At the centre of this site is a phenylalanine, the only aromatic residue in a patch otherwise rich in positive charge. It sits in a loop, with an isoleucine and an alanine in another loop nearby. Arginines and lysines are spread around them, along with two glutamates and a few small or polar residues. A binder here has to deal with both greasy and charged surface.

The patch belongs to the putative regulatory protein EV215_1929, a bacterial protein, and the sequence used may be only one of its domains. The binder is a nanobody, a single antibody domain that makes contact mostly through three loops, CDR1, CDR2 and CDR3. Nothing here was measured: the structures are computed models, and the effect of each sequence change was inferred from how favourably a structure prediction model judged the interface.

Target sequence: MGVIRIGFGNIAMKNRIIAIVSPDTAPSKRLKERAKNENLLIDATNGKKTRALIITDSNHVIMSAINPETLLGRIEKGEK

Starting nanobody: EVQLVESGGGLVQAGGSLRLSCVASGITVEDSILAWYRQPPGNERDWVATIEDEQLIYADSVKGRFTVSRDNAKNTLYLQMNSLEPEDTATYYCWDEMNGIWGQGTLVTVSS

Predicted structure:
Amino acid sequence: MGVIRIGFGNIAMKNRIIAIVSPDTAPSKRLKERAKNENLLIDATNGKKTRALIITDSNHVIMSAINPETLLGRIEKGEK
Amino acid sequence: EVQLVESGGGLVQAGGSLRLSCVASGITVEDSILAWYRQPPGNERDWVATIEDEQLIYADSVKGRFTVSRDNAKNTLYLQMNSLEPEDTATYYCWDEMNGIWGQGTLVTVSS
């Protein structure tokens, strides 16, 4: 069972991730707002700027302060 | 503007030690998630270690031999490398996991 670190002691289940998207686009902001309104938004940023939105197969959206390139490396290369 | 500047690389005999430095500007190392990566000649960059708050996380290949630390007053991240092996030969990079910024790299060559 694979996990990845998403910052500040938080971890995500690798096999439950559908996509990692930029938080800066209008579609992404609408997705985040919908997740918030449905109590499906998870804030893993520790108060730092959101740099990635992690979308899960349960329709949760996880906010991470980790750059998407770093998260990609953890997924592709099995980095801890 | 965020900048990371590595130094301390060089030629060292197998079994030897070397300490690398990464001087940061535009960020505070204490408040950052920072990592060391390395790129062996002709290969992809490989993750070496990450420091996040008080947590130190190491790749299996370097556990027990490499130690990450920081000096907050100098805004500097360190990589202490002991018991070096020829397989540790690489260009070593400092990486800001949050901002996605690489340093320029410093070359470490470990000879037999």
């Amino acid at each position: 069972m694979g996990v990845i670190r998403i910052g500040f002691g938080n971890i995500a289940m690798k096999n439950r991730i559908i996509a990692i998207v930029s938080p800066d686009t209008a579609p992404s902001k609408r997705l985040k707002e919908r997740a918030k309104n449905e109590n499906l938004l998870i804030d893993a940023t520790n108060g730092k700027k959101t740099r990635a939105l992690i979308i899960t197969d349960s329709n949760h959206v996880i906010m991470s302060a980790i750059n998407p390139e770093t998260l990609l490396g953890r997924i592709e290369k099995g980095e801890k | 503007e965020v900048q990371l500047v590595e130094s301390g690389g060089g030629l060292v005999q197998a079994g030897g030690s070397l300490r690398l430095s990464c001087v940061a500007s535009g960020i505070t190392v204490e408040d950052s998630i920072l990592a060391w990566y390395r790129q062996p000649p002709g290969n992809e960059r490989d993750w070496v270690a990450t420091i996040e708050d008080e947590q130190l996380i190491y790749a299996d290949s370097v556990k027990g031999r490499f130690t990450v630390s920081r000096d907050n007053a100098k805004n500097t991240l360190y990589l202490q490398m002991n018991s070096l092996e020829p397989e540790d030969t690489a260009t070593y990079y400092c990486w800001d996991e949050m901002n996605g910024i690489w340093g320029q790299g410093t070359l470490v060559t470990v000879s037999s």

Residues are numbered sequentially along each chain, so the nanobody numbers don't follow an antibody scheme. The phenylalanine is the target's F8, and its greasy neighbours are I66 and A65. The positive charges are R5, K48, R51, R74, K77 and K80.

In the starting model, the nanobody's I33 (CDR1) rests against F8, while E52 (CDR2) reaches the same loop. I57, also in CDR2, lies against R5. In CDR3, W95 meets E69 and T70, E97 pairs with R74, and M98 and N99 both engage R51. Framework residues join in too: E44 forms a salt bridge with K77, D60 does so with K80, and Y37 hydrogen-bonds to E79. This design is the first baseline, and each variant below is compared with the best design so far.

The first variant carried E97W, in CDR3. Relative to the baseline, this change was predicted to weaken the association with the target by a large margin. E97 had formed a salt bridge with the target's R74, and its backbone had hydrogen-bonded to N67 and T70. The model did not settle on a reliable placement for W97, so its new contacts can't be read. A likely reason for the loss is that tryptophan is bulky and uncharged, and cannot replace a salt bridge to arginine. The baseline stayed as it was.

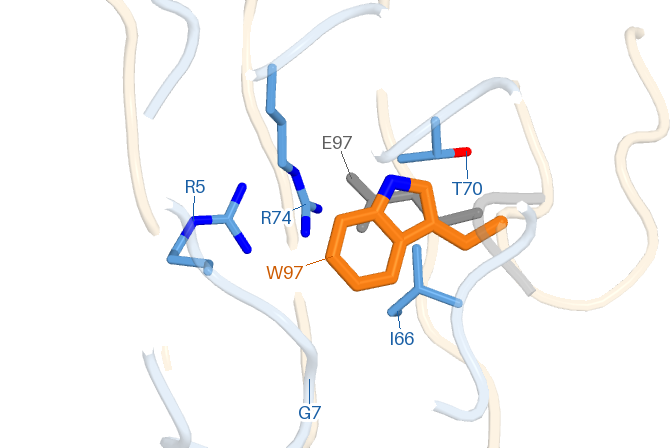
E97W in close-up, with the old side chain in gray, the new one in orange and the target's R5, G7, I66, T70 and R74 in blue; the variant is laid onto the earlier design's pose. Each close-up shows one of several predicted models, with close polar atoms joined by dashes; the text follows the consensus of the predictions, so the two can differ.

Next came I33N, in CDR1. With this change, the binder may well bind the target more avidly, according to the prediction. The contacts don't explain why. I33 had rested against F8, whereas N33 made only slight contact with F8 and I66. E52 also lost its contact with F8 and a hydrogen bond to the backbone of G9, and W95 no longer pressed on T70. The gain is best taken as a prediction without a visible cause. I33N was carried forward, making N33 part of the new baseline.

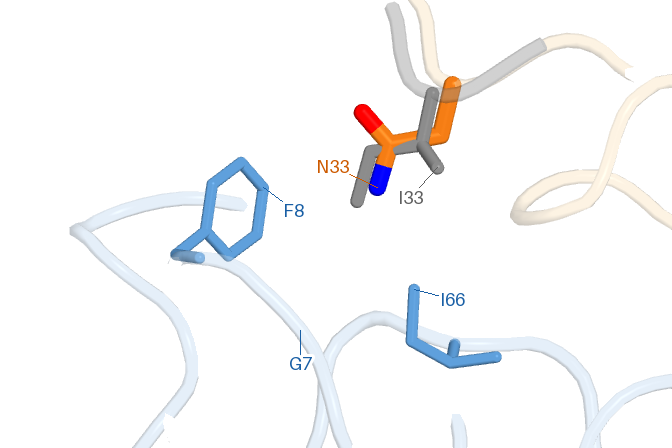
I33N in close-up, with the target's G7, F8 and I66.

The third variant tested D31N, also in CDR1. Predicted effect on affinity: about none. D31 had only a marginal contact with the target's K48, and N31 was placed much the same way. An aspartate near a lysine looks useful on paper, but this contact was probably too slight for the lost charge to matter. The baseline was kept.

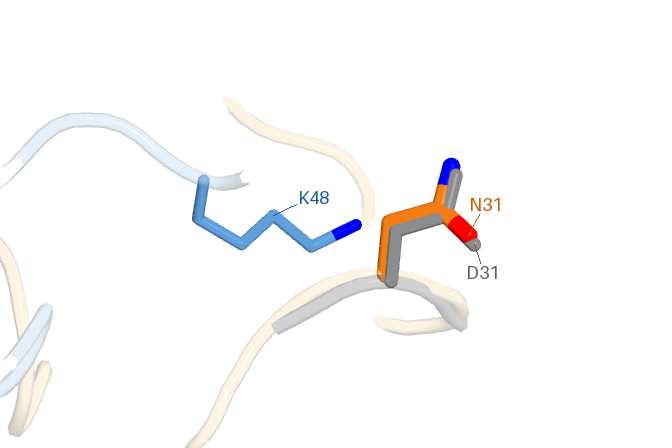
D31N in close-up, with the target's K48.

Then two changes were made together, I57V in CDR2 and M98F in CDR3. Benchmarked against the baseline, the I57V/M98F variant ranked far lower for predicted binding. I57 had lain against R5. M98 had covered R51, A65 and I66, with its backbone hydrogen-bonded to R51. Neither new side chain was placed with confidence, so the model offers no contacts to explain the drop, and this variant alone can't say which change was responsible. The baseline did not move.

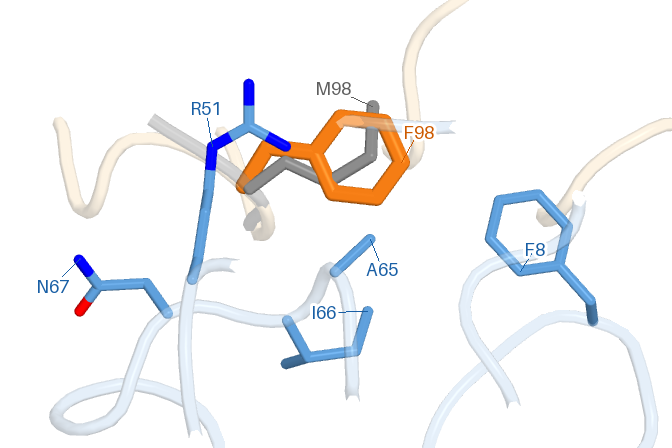
The M98F position of the I57V/M98F variant in close-up, with the target's F8, R51, A65, I66 and N67.

M98F was then made by itself. It is the M98F variant whose binding to the target is assessed here, and that binding was predicted to be weaker than the baseline's. The drop was plain, but not as large as the pair's. F98 kept its contact with R51, A65 and I66 and added F8. However, the backbone hydrogen bond from position 98 to R51 disappeared, as did the one from N99 to R51. The extra greasy contact probably did not make up for the lost hydrogen bonds. M98 stayed in the baseline.

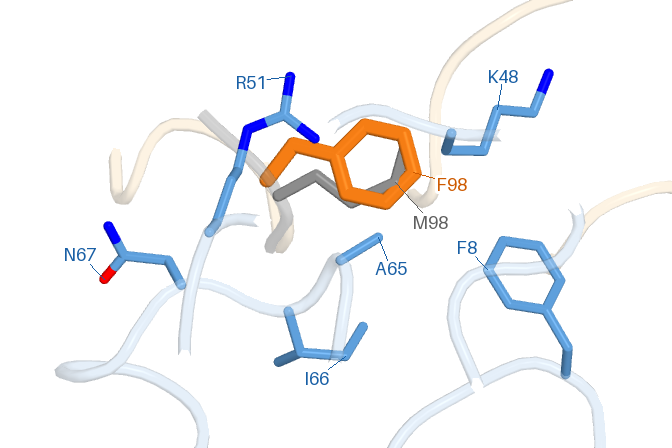
M98F in close-up, with the target's F8, K48, R51, A65, I66 and N67.

D31K put a positive charge at the CDR1 position tested earlier. A note re D31K: it was predicted to leave affinity for the target about as it was. K31 again had only marginal contact with K48. Two lysines should repel each other, yet the prediction hardly changed, which fits the earlier inference that this contact is too slight to count. The baseline remained in place.

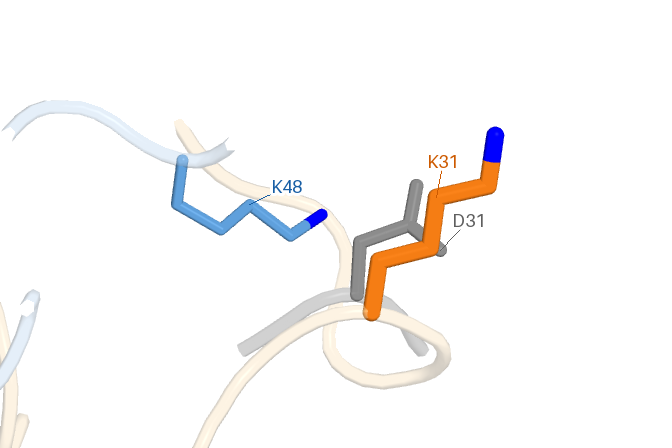
D31K in close-up, with the target's K48.

The next variant combined N33F in CDR1 with M98F in CDR3. Relative to the baseline, N33F/M98F was predicted to strengthen the association with the target. N33 had made only slight contact, but F33 lay against G7, F8 and I66. F98 kept the backbone hydrogen bond to R51 and its contact with R51 and A65. Around them, E52 gave up its contacts with G7 and F8 for a salt bridge with R74, and a backbone hydrogen bond from E97 moved from T70 to N67. M98F had been predicted to hurt when made alone beside N33, so the benefit seems to depend on F33, perhaps because its aromatic ring suits greasy F8 and I66. N33F was never tried alone, so its own share is unknown. Both changes were carried forward.

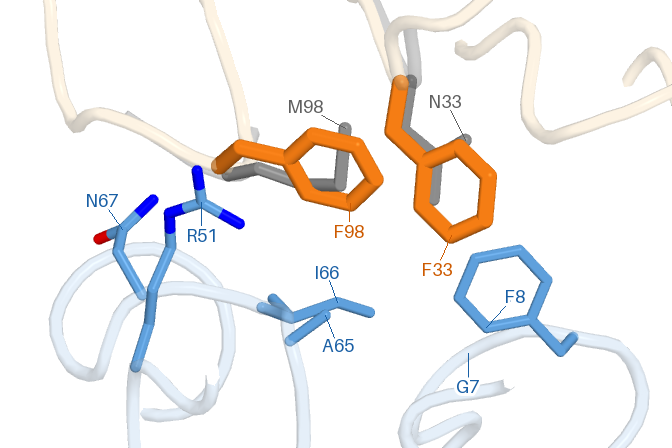
N33F/M98F in close-up, with the target's G7, F8, R51, A65, I66 and N67.

D96E, in CDR3, lengthened an acidic side chain without altering its charge. With this change, the binder may well bind the target much less avidly, the model suggested. D96 had only a glancing contact with N67, and E96 had no lasting contact at all. The neighbouring E97 lost a backbone hydrogen bond to N67, while F98 gained contact with I66. Glutamate's extra length may have disturbed the loop, but these modest shifts don't fully account for so large a drop. The baseline was unchanged.

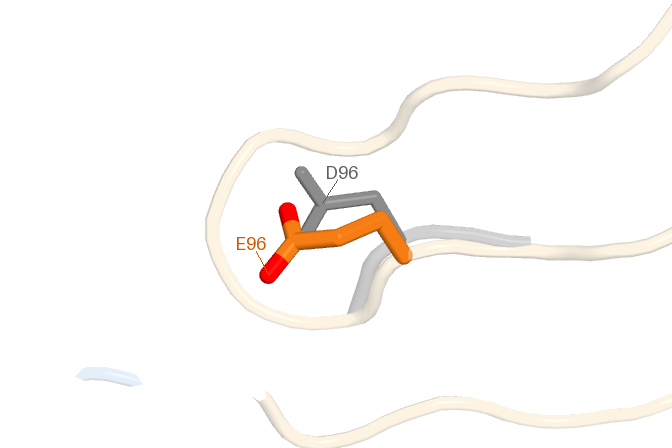
D96E in close-up, with no target residue near enough to be drawn.

I57D placed a negative charge in CDR2. Predicted effect on affinity: strongly detrimental. I57 had rested against both R5 and K80 in this baseline. D57 kept touching K80 and formed a salt bridge with R5, which might sound like an improvement. But the salt bridge between D60 and K80 was lost, along with a backbone hydrogen bond from E97 to N67. The likely lesson is that the new charge did not make up for the lost greasy surface and the disturbed neighbours. I57 was retained.

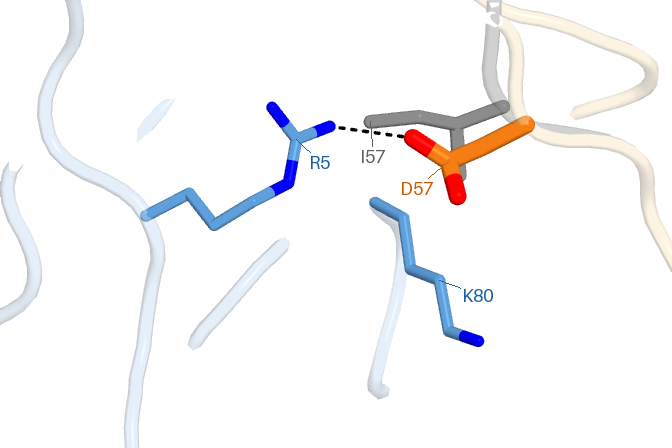
I57D in close-up, with the target's R5 and K80.

Another pair followed, Y58F in CDR2 and N99H in CDR3. Benchmarked against the baseline, the Y58F/N99H variant ranked lower for predicted binding. Position 58 had a marginal contact with K80 both before and after. N99 had hydrogen-bonded to R51, whereas H99 only grazed it. F98 gained contact with I66, but that did not rescue the variant. The lost hydrogen bond is the clearest candidate for the cause, though the two changes were not tested apart. Neither was kept.

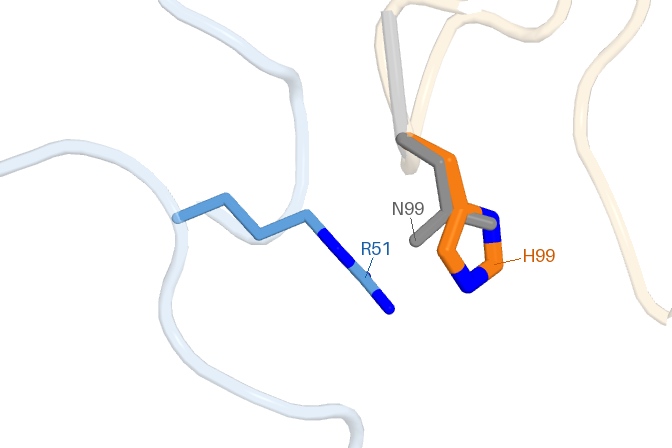
The N99H position of the Y58F/N99H variant in close-up, with the target's R51.

F33P returned to CDR1. It is the F33P variant whose binding to the target is assessed here, and that binding was predicted to be far weaker than the baseline's. F33 had covered G7, F8 and I66, while P33 kept only a slight contact with I66. The salt bridge between D60 and K80 was also missing. Proline is smaller and has no aromatic ring, so it probably left F8 without a partner. F33 stayed.

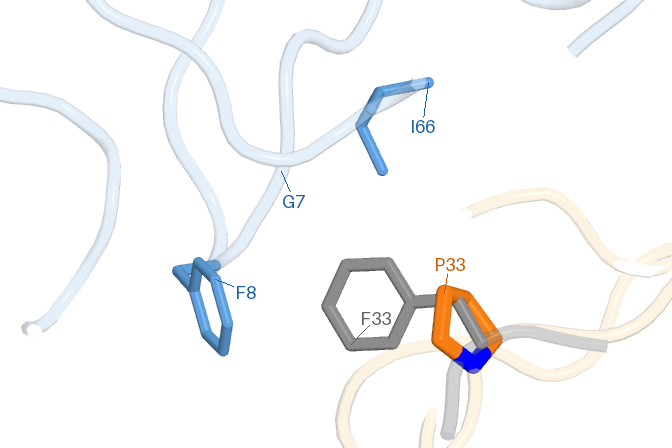
F33P in close-up, with the target's G7, F8 and I66.

W95F swapped one aromatic residue for another in CDR3. A note re W95F: it was predicted to weaken affinity for the target by a large margin. W95 had rested against E69 and hydrogen-bonded to T70. F95 touched T70 but lost the hydrogen bond, which fits the fact that phenylalanine's side chain cannot form one. Other losses came with it: D60 to K80, E97 to N67 and N99 to R51, against one new backbone hydrogen bond from E97 to T70. The baseline kept its tryptophan.

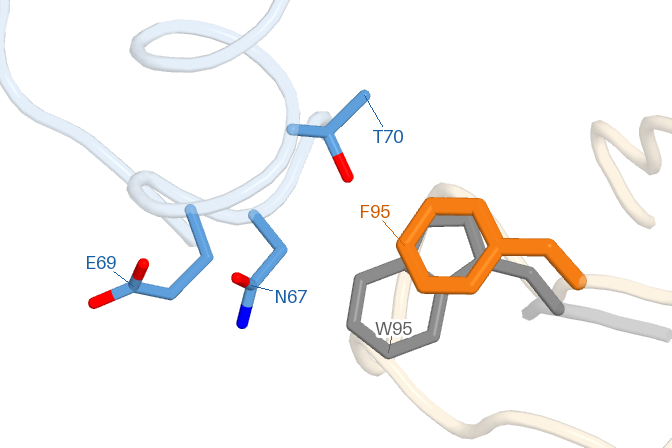
W95F in close-up, with the target's N67, E69 and T70.

F33D put an acid at the CDR1 position facing F8. Relative to the baseline, F33D was predicted to weaken the association with the target severely. The model gave no dependable placement for D33, so only the old contacts with G7, F8 and I66 can be described. A small charged side chain is probably a poor match for that greasy surface. F33 was kept again.

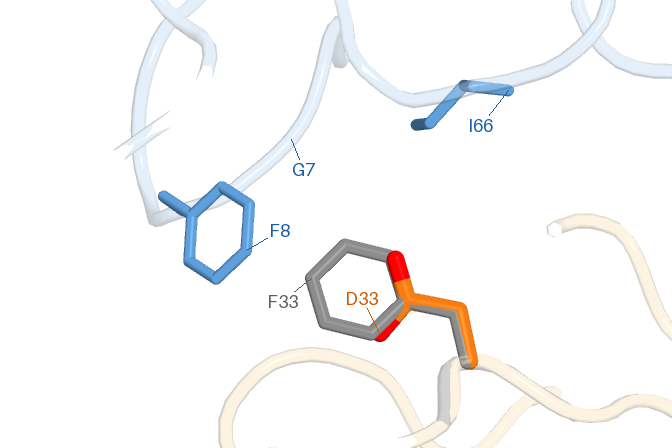
F33D in close-up, with the target's G7, F8 and I66; the variant is laid onto the earlier design's pose.

I57L was a subtler change in CDR2, between two greasy side chains of equal size. With it, the binder may well bind the target less avidly, by the model's estimate. L57 still touched R5 but lost K80, while F98 gained I66. The lost contact with K80 may be the reason, since the two side chains differ in shape but not in size or polarity. I57 remained in the baseline.

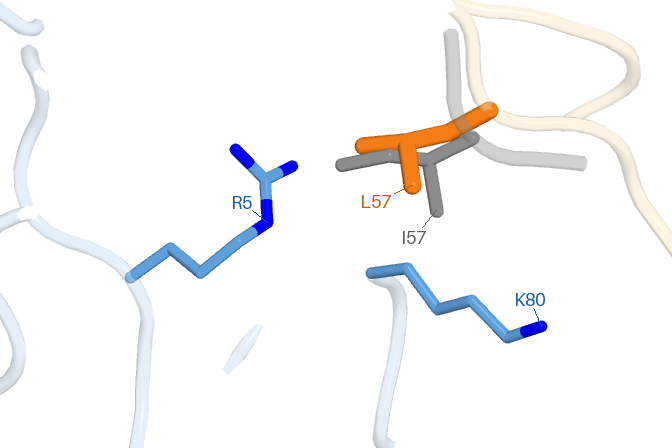
I57L in close-up, with the target's R5 and K80.

W95T and F98L were then made together in CDR3. Predicted effect on affinity: strongly detrimental. W95 had contacted E69 and T70, but T95 had no lasting contact with the target. L98 kept the backbone hydrogen bond to R51 and touched A65 and I66, though no longer the side of R51. Elsewhere, Y37 lost its hydrogen bond to E79 and I57 its contact with K80, while R45 gained a backbone hydrogen bond to K77. Losing the large aromatic at position 95 probably contributed, but the pair can't be split. The baseline stood.

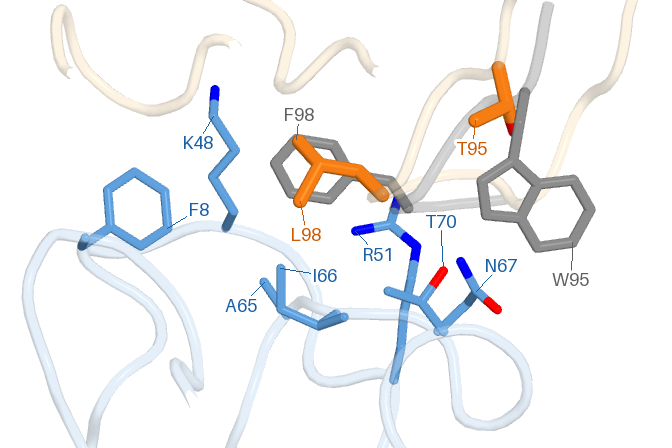
W95T/F98L in close-up, with the target's F8, K48, R51, A65, I66, N67 and T70.

I57V, part of an earlier pair, was now tested alone. Benchmarked against the baseline, the I57V variant ranked about equally for predicted binding. V57 kept its contact with K80 but lost R5. Valine is slightly smaller than isoleucine and just as greasy, which may be why it was tolerated. The earlier pair was made on a different baseline, so this result doesn't settle what I57V did there. I57 was retained.

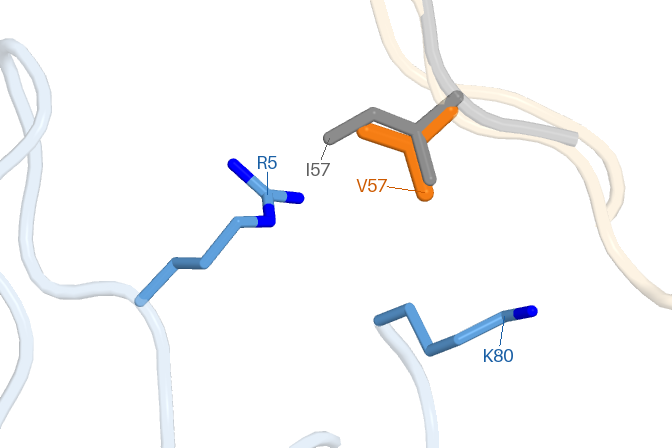
I57V in close-up, with the target's R5 and K80.

Q55L, also in CDR2, replaced a polar side chain that had no lasting contact with the target. It is the Q55L variant whose binding to the target is assessed here, and that binding was predicted to be stronger than the baseline's. L55 now lay against R5. Arginine's side chain has a greasy stretch below its charged end, and leucine can probably cover it. Q55L was carried forward.

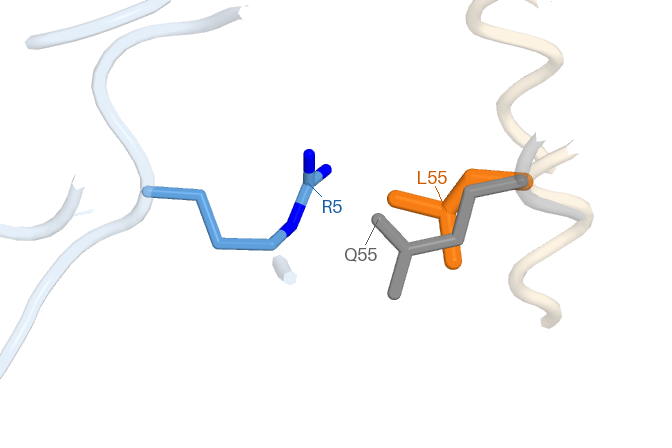
Q55L in close-up, with the target's R5.

That was the last trial, so the Q55L variant is the best design overall. It differs from the starting nanobody at three positions, with F33, L55 and F98, and its predicted binding is far better than where the series began.

Final nanobody: EVQLVESGGGLVQAGGSLRLSCVASGITVEDSFLAWYRQPPGNERDWVATIEDELLIYADSVKGRFTVSRDNAKNTLYLQMNSLEPEDTATYYCWDEFNGIWGQGTLVTVSS

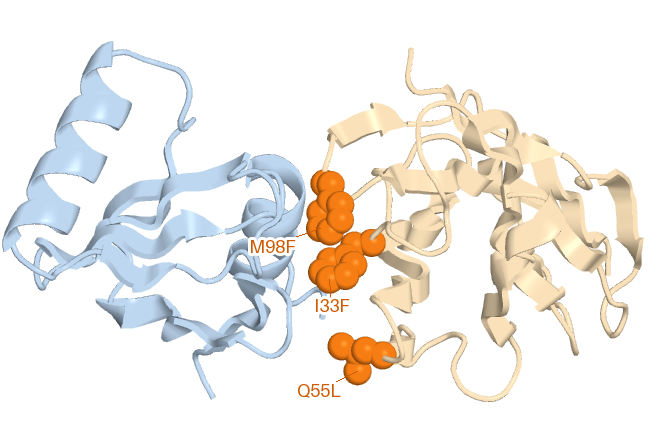
The whole final complex, with the target in pale blue, the nanobody in pale orange and the side chains that differ from the start shown as orange spheres.

What does this target want from a binder? The predictions favor a large aromatic side chain at position 33 facing F8 and I66. Phenylalanine came in with M98F, so its exact share is uncertain, but proline and aspartate were both much worse in its place. Asparagine did beat the original isoleucine, so greasiness alone is not the whole story.

In CDR3, the predictions favor keeping W95, which combines a broad surface with a hydrogen bond to T70, and E97, whose negative charge answers R74. D96 is best left alone, even though its contacts don't show why. Phenylalanine at 98 looks worthwhile only alongside F33, and N99 probably earns its place through R51.

In CDR2, position 57 suits a greasy side chain branched close to the backbone: isoleucine and valine came out about level, leucine was worse and aspartate much worse. Leucine at 55 adds cover over R5. At position 31, charge hardly seems to matter.

The habit to avoid is matching charges on sight. This site is full of arginines and lysines, and acids do well at some positions, but a new salt bridge to R5 did not rescue I57D. The predictions favor keeping the acids already paired with the rim and putting greasy or aromatic side chains against F8, I66 and the flank of R5.